# Side-chain preferences of a minibinder against an anaerobic ribonucleoside-triphosphate reductase-activating protein

The target was the anaerobic ribonucleoside-triphosphate reductase-activating protein from Paenibacillaceae.

Target sequence: MNICGYIPESVNEGAGLRAVVFISGCRHACPGCFNKDSWDFEAGTPFTEAEQMRIIRDIKHNPLVDGLTLCGGDPFFSAEECIQFIEHFKEHCPDKTIWAYSGFTFEALLANRKRKQLLLLCDMLIDGRFIEEKKDVSLLYRGSRNQRIIDVKCSLRSNRIVLYNEGVSY

Starting minibinder sequence: GIQDFLRQAEELNQRLLNGEITADEALAKIKAVLRRLIRYMRRLQREGREREYAAAEAGFGQIIRRFLEVYYIVESR

The predicted pose of the binder on its target:
């Protein structure tokens, strides 16, 4: 698995202040995608154990960072490797939250065994493909109106989609 | 504007350096300043005020770097 970017402190990829890792690889091929360079699974550099640990320590030692966001391409095409990274992250940063972006819907992720395993490690999911005709630059954390911000744990507990409410969580 | 946020953050930094507040208190207070600055930045973006957004974004980074510097000075005592 490769990564094509790391932003240690961002306000654009989830609530509060987040460290963002851009996972290389996407097969959705959404027209008008903001980051077409991330579609290539070989883009960027190998996400080695040493690089993972460097990022984990960087996040651990920044008390202002509320959590980690996986985006880029689509991390759910690399679910097994992302599970390993997130489990390692949680060992060092148990109190920090995890957000993930996916072009797959929440429902589609639940229907795939390995993708579901990664989803269960996330606190928030931003799901849905970018749809150029529904583009809206005023949306928080999303590119198009079809995309949802889903509270994963609440949705699973209640057996229905529970959407993120900015006033009640970071 | 951004100058108000910079002033608020530096006041907290000085209180932390001087022992007037604890590191945990300073962390909670600076996060509150940053949350308000994030809301301000989102308003600028929504209103298309690109120049002011860029200045606020630069100030946001300055606040983080300066606070972490002070935080770790105090924590090393």
């Amino acid at each position: 698995m490769n990564i094509c970017g790391y932003i240690p402190e961002s306000v654009n990829e989830g609530a509060g202040l987040r460290a963002v890792v851009f996972i290389s690889g996407c097969r959705h091929a959404c027209p008008g995608c903001f980051n077409k360079d991330s579609w290539d699974f070989e883009a960027g550099t190998p996400f080695t154990e040493a690089e993972q640990m460097r990022i984990i320590r960087d996040i651990k030692h920044n008390p202002l960072v509320d959590g980690l966001t996986l985006c880029g391409g689509d991390p759910f095409f690399s679910a097994e490797e992302c599970i390993q990274f997130i489990e390692h992250f949680k060992e060092h940063c148990p109190d920090k939250t995890i957000w993930a972006y996916s072009g797959f819907t929440f429902e589609a992720l639940l229907a795939n065994r390995k993708r579901k395993q990664l989803l269960l490690l996330c606190d928030m999911l931003i799901d849905g493909r970018f749809i150029e005709e529904k583009k809206d630059v005023s949306l928080l954390y999303r590119g198009s109106r079809n995309q949802r911000i889903i509270d994963v744990k609440c949705s699973l507990r209640s057996n229905r989609i529970v959407l993120y409410n900015e006033g009640v969580s970071y | 504007g951004i100058q108000d946020f910079l002033r608020q953050a530096e006041e907290l930094n000085q209180r932390l350096l001087n022992g007037e507040i604890t590191a945990d208190e300073a962390l909670a207070k600076i996060k509150a300043v940053l949350r308000r600055l994030i809301r301000y930045m989102r308003r600028l973006q929504r209103e298309g005020r690109e120049r002011e957004y860029a200045a606020a974004e630069a100030g946001f980074g300055q606040i983080i770097r300066r606070f972490l510097e002070v935080y770790y000075i105090v924590e090393s005592r």

All structures and effects on binding described here were predicted by computer, and none was measured.

## Around target Val11, Leu17 and Leu64

The first step, Phe60Met, was favored by the calculation, and the variant became the parent sequence. On the binder's third helix, methionine lay against target Val11 and Leu17, as phenylalanine had. The unchanged partners did not explain the gain, although a flexible chain may fit this hydrophobic patch more easily than a rigid ring.

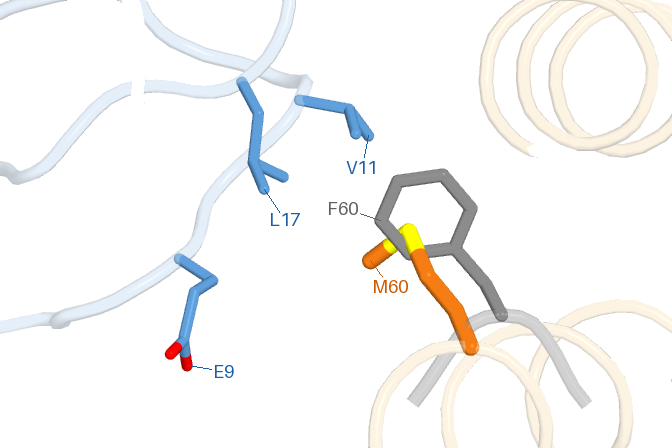
Phe60Met beside target Glu9, Val11 and Leu17, with the old side chain in gray, the new one in orange and target residues in blue. Throughout, dashed lines are the polar contacts of just the one model drawn; the text goes by what most predictions agree on, which may be fewer bonds.

Leu34Arg, on the second helix, lowered predicted affinity and was not kept. Leucine had rested on target Leu64, whereas arginine reached target Leu17, hydrogen-bonded to the Leu64 backbone and formed a salt bridge with Asp66. Binder Met60 also lost contact with target Val11. The new polar bonds probably did not repay the cost of placing a charge among nonpolar groups.

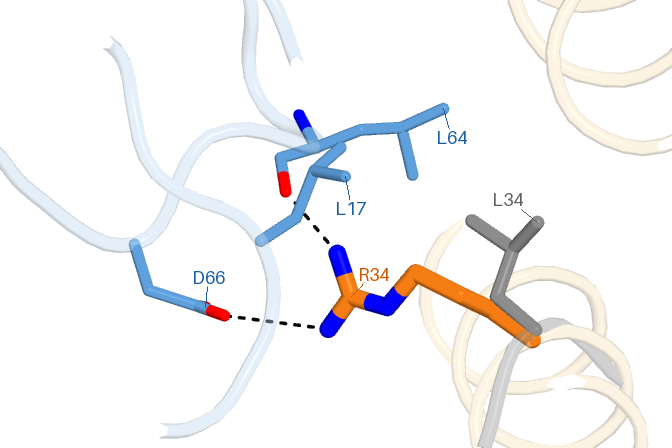
Leu34Arg with target Leu17, Leu64 and Asp66.

Ile64His was strongly disfavored by the calculation. Histidine retained this third-helix position's contacts with target Glu9, Leu17 and Leu64 and added a hydrogen bond to Glu9. These contacts offered no clear cause for so large a penalty, but the ring may have been the wrong shape for the site.

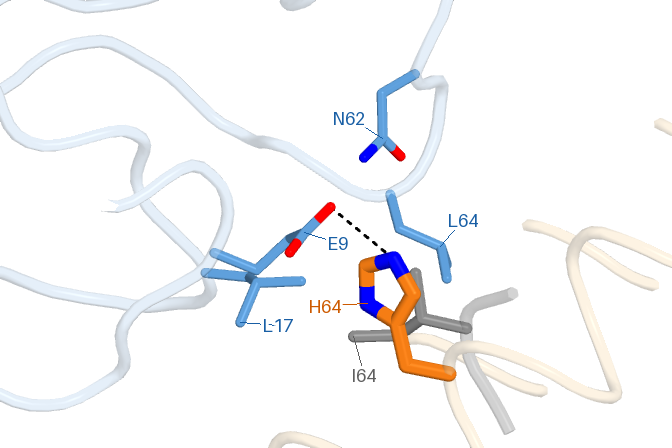
Ile64His among target Glu9, Leu17, Asn62 and Leu64.

With Ile30Gln, predicted affinity was higher, and the swap joined Met60 in the parent sequence. Both residues only grazed target Leu64 from the second helix. Elsewhere, binder Ile38 gained contact with target Gly16, while binder Leu68 lost contact with target Leu64. The benefit may have been indirect, perhaps arising from a small shift in how the helices sat.

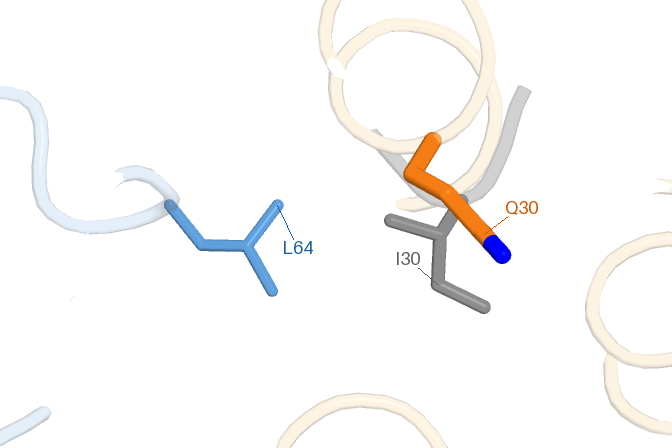
Ile30Gln near target Leu64.

## The flanks of the site and the Val11 patch

Tyr53Leu left predicted affinity about the same, and the parent sequence was retained. Tyrosine, on the third helix, had brushed target Val11 and Asn12, and leucine made no lasting contact. There was apparently little here to lose.

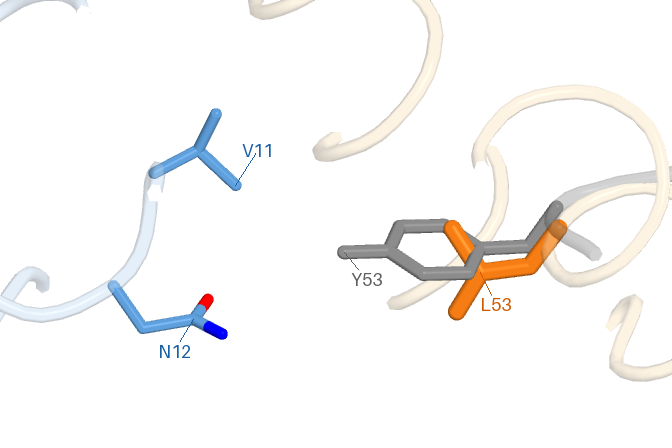
Tyr53Leu with target Val11 and Asn12.

Leu27Tyr gave a much lower predicted affinity. Tyrosine still met target Pro63 and Leu64 from the second helix, but its neighbors changed. The hydrogen bond from binder Lys31 moved from the backbone of target Pro63 to that of Leu64, and binder Tyr71 lost its contact with Pro63. The larger ring seems to have disturbed the arrangement around this loop.

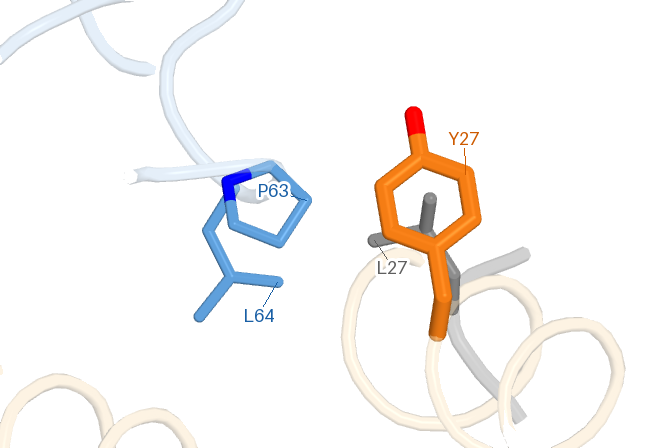
Leu27Tyr beside target Pro63 and Leu64.

The calculation was essentially indifferent to Arg42Asn, which was not carried forward. From the second helix, arginine had touched target Leu140, hydrogen-bonded to Tyr141 and formed a salt bridge with Glu166. Asparagine kept only the Leu140 contact, suggesting that arginine's polar interactions brought little net benefit, as is common where water competes for the same groups.

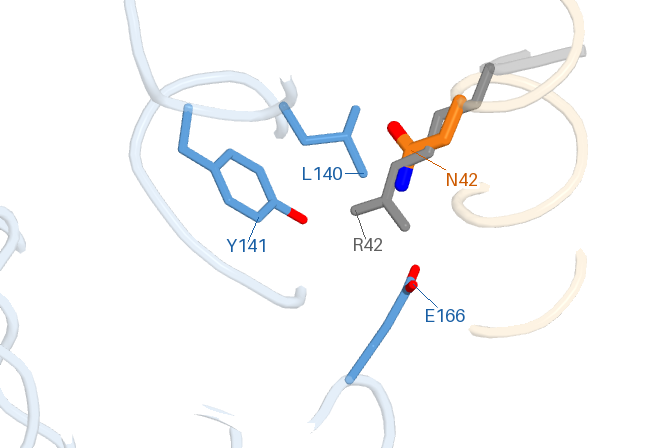
Arg42Asn with target Leu140, Tyr141 and Glu166.

Met60Leu made no appreciable difference to predicted affinity, so methionine stayed. Leucine only skimmed target Val11, whereas methionine had lain against both Val11 and Leu17. Close packing at this position may therefore have mattered less than the absence of an aromatic ring.

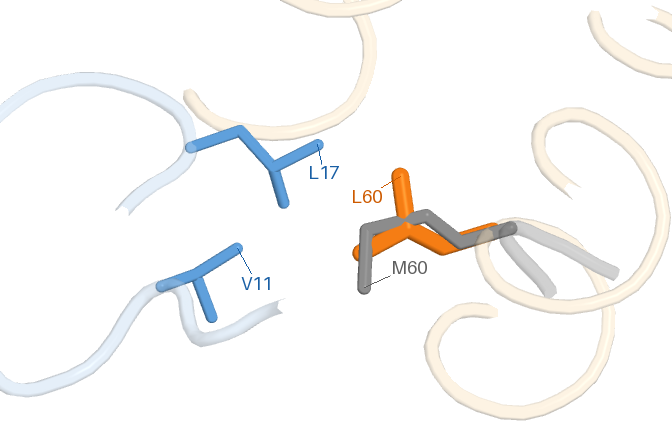
Met60Leu beside target Val11 and Leu17.

Arg35Lys was neither favored nor disfavored, and arginine was retained. In the parent sequence, this second-helix residue made only glancing contact with target Asp66 and Tyr170, and lysine remained loosely near Tyr170. A swap that preserved the charge at a lightly engaged position presumably changed little.

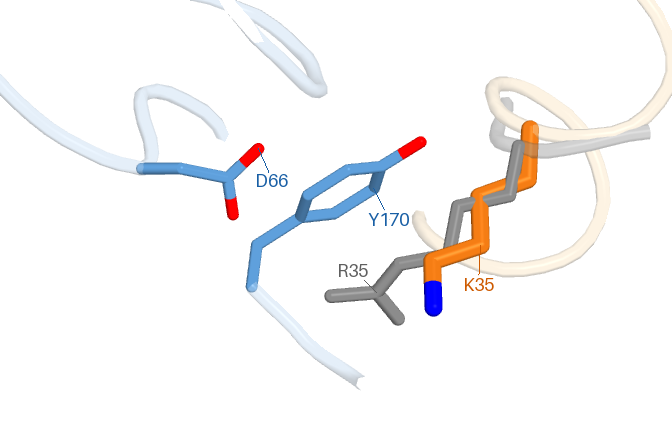
Arg35Lys near target Asp66 and Tyr170.

After Met60Tyr, predicted affinity was far lower. Tyrosine contacted target Val11 and Leu17 as methionine had, but binder Ile38 lost target Gly16, while binder Arg42 gained a hydrogen bond to the target Val11 backbone. Taken with phenylalanine and leucine, the result suggested that position 60 suited aliphatic side chains better than aromatic ones. The hydroxyl may have added unwelcome bulk and polarity.

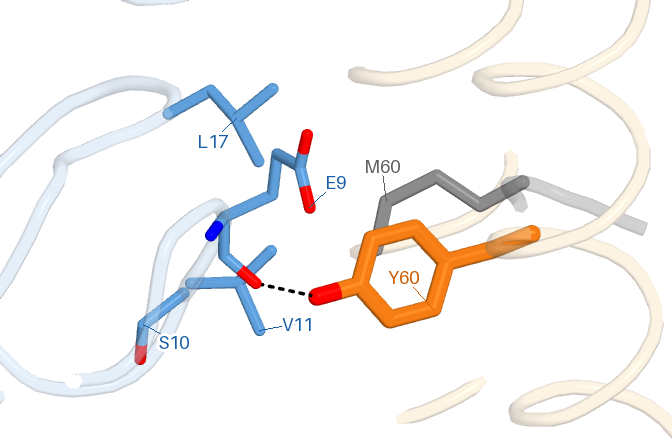
Met60Tyr with target Glu9, Ser10, Val11 and Leu17.

Tyr53Met was neutral in the calculation and was not adopted. Like leucine, methionine gave up tyrosine's faint contacts with target Val11 and Asn12 and found no stable partner. This reinforced the impression that binder position 53 contributed little in this parent sequence.

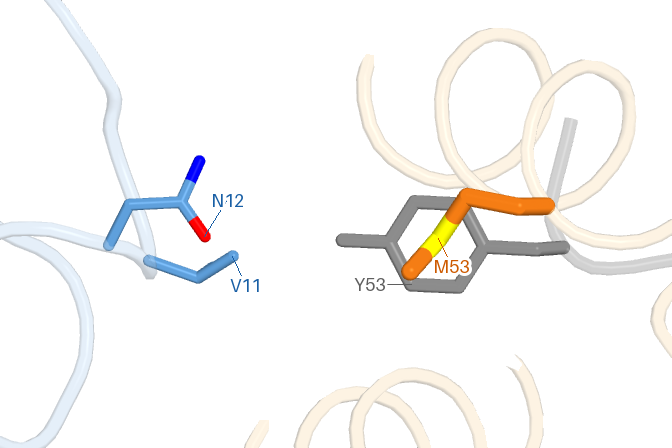
Tyr53Met near target Val11 and Asn12.

## Along target Pro63 and Leu64

Phe67Val left predicted affinity largely unchanged, and phenylalanine remained. The smaller valine still reached target Leu64 from the third helix, and binder Leu68 regained contact with that residue. A modest hydrophobic side chain thus appeared sufficient here.

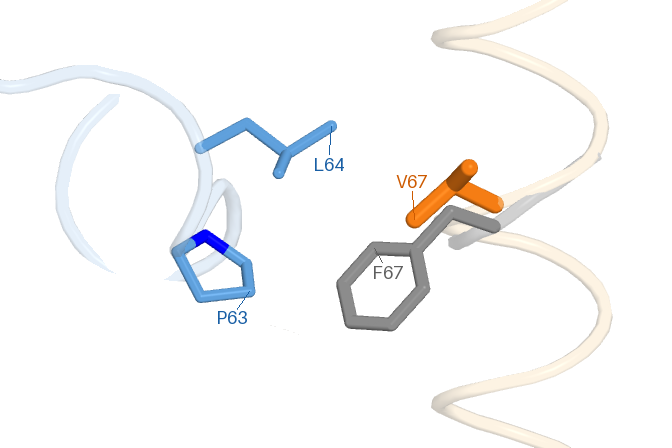
Phe67Val beside target Pro63 and Leu64.

The next step, Leu27Ala, came out level with the parent sequence in the calculation and was set aside. Alanine kept leucine's contact with target Pro63 but no longer reached Leu64. Compared with the tyrosine result, this implied that binder position 27 tolerated a loss of volume much better than the addition of a bulky ring.

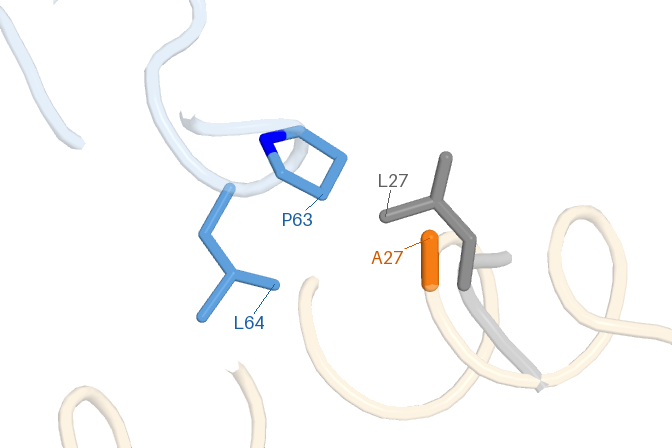
Leu27Ala with target Pro63 and Leu64.

With Ile64Asn, predicted affinity held steady, and isoleucine was kept. Asparagine stayed against target Glu9 and Leu64 and hydrogen-bonded to Glu9, but lost Leu17. Binder Leu34 switched from target Leu64 to Leu17, and binder Leu27 also lost target Leu64. Since histidine had likewise bonded to Glu9, its penalty more plausibly reflected size or shape than polarity alone.

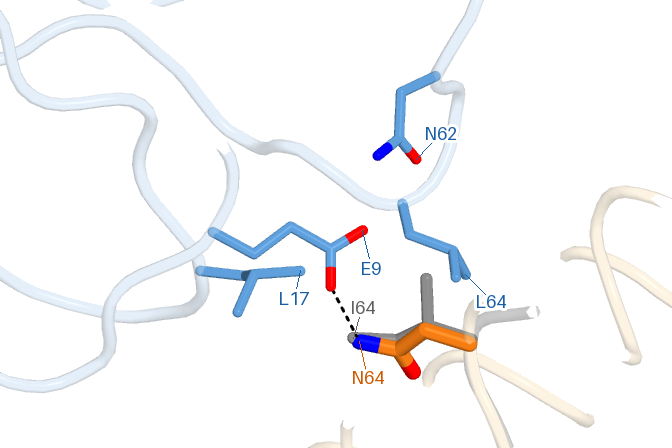
Ile64Asn among target Glu9, Leu17, Asn62 and Leu64.

## The target's His61 and Tyr141 edges

Leu68His was heavily disfavored by the calculation. Leucine, on the third helix, had nestled against target Asn62 and Pro63, and histidine exchanged these contacts for a hydrogen bond to the backbone of target His61. Binder Lys31 also lost its bond to the Pro63 backbone. The new polar contact was apparently a poor substitute for the original fit.

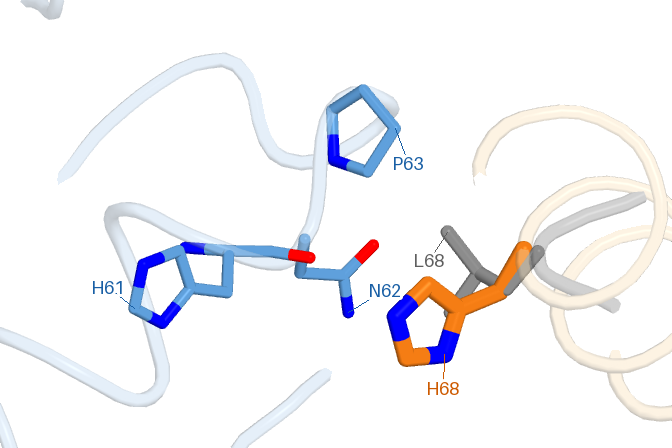
Leu68His with target His61, Asn62 and Pro63.

Arg42His raised predicted affinity and was incorporated into the parent sequence. Histidine gave up the salt bridge to target Glu166 and the hydrogen bond to Tyr141, but lay against both Leu140 and Tyr141 and hydrogen-bonded to the Val11 backbone. Binder Gln45 and Tyr53 also gained hydrogen bonds to target Asn12. A compact ring able both to pack and to hydrogen-bond may have bridged these target loops better than arginine or asparagine did.

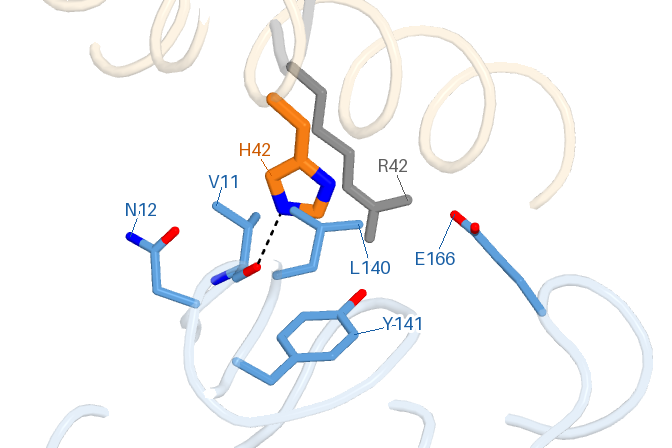
Arg42His with target Val11, Asn12, Leu140, Tyr141 and Glu166.

For Leu68Asp, predicted affinity was lower, and leucine was retained. Aspartate lost leucine's packing against target Asn62 and Pro63 and only grazed His61 and Pro63. Binder Lys31 again lost its bond to the Pro63 backbone, pairing instead with target Asp66, and binder Phe67 came into contact with Pro63. Both swaps at position 68 thus pointed to a preference for nonpolar packing against this loop.

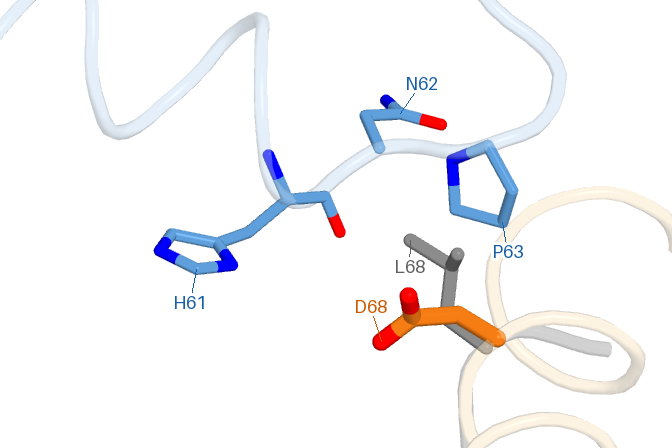
Leu68Asp near target His61, Asn62 and Pro63.

## The interface as a whole

The best design of the series was Ile30Gln + Arg42His + Phe60Met. Its predicted affinity was far higher than that of the starting sequence, and its interface was modelled with confidence.

Final sequence: GIQDFLRQAEELNQRLLNGEITADEALAKQKAVLRRLIRYMHRLQREGREREYAAAEAGMGQIIRRFLEVYYIVESR

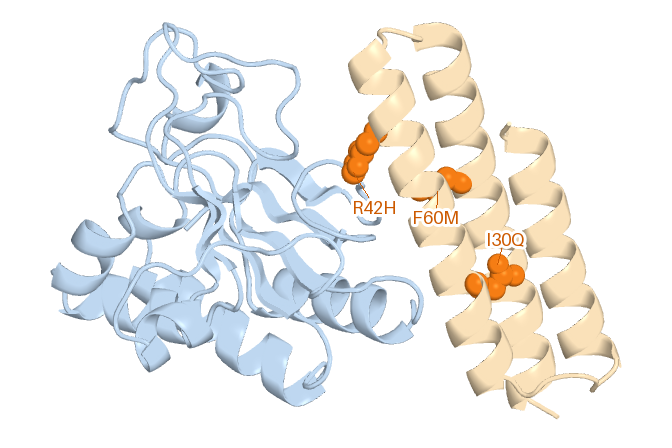
The whole final complex, with the target in pale blue, the binder in pale orange and the side chains of Ile30Gln + Arg42His + Phe60Met as orange spheres.

The predictions favored a binder whose second and third helices laid a mostly hydrophobic face across target Val11, Leu17, Pro63 and Leu64. On the binder, this meant leucine at 34 and 68, an aliphatic residue such as methionine or leucine at 60, and a compact one such as isoleucine or asparagine at 64. Position 27 accepted leucine or alanine, and position 67 phenylalanine or valine. Histidine was preferred at 42, where it linked target Val11 with Leu140 and Tyr141, and glutamine was preferred to isoleucine at 30, for unclear reasons. The swaps tried at 35 and 53 mattered little.

Binder Lys31, Ile38, Tyr71 and Tyr72 also contacted the target but were never varied. The hydrogen bond from Lys31 to the backbone of target Pro63 appeared worth preserving, since every swap that removed it was disfavored. The calculations argued against aromatic rings at binder positions 27, 60 and 64, arginine at 34, and histidine or aspartate at 68. Several of those disfavored variants gained hydrogen bonds or salt bridges, which suggested that, in these predictions, a side chain that fitted the target's loops was worth more than an added polar contact.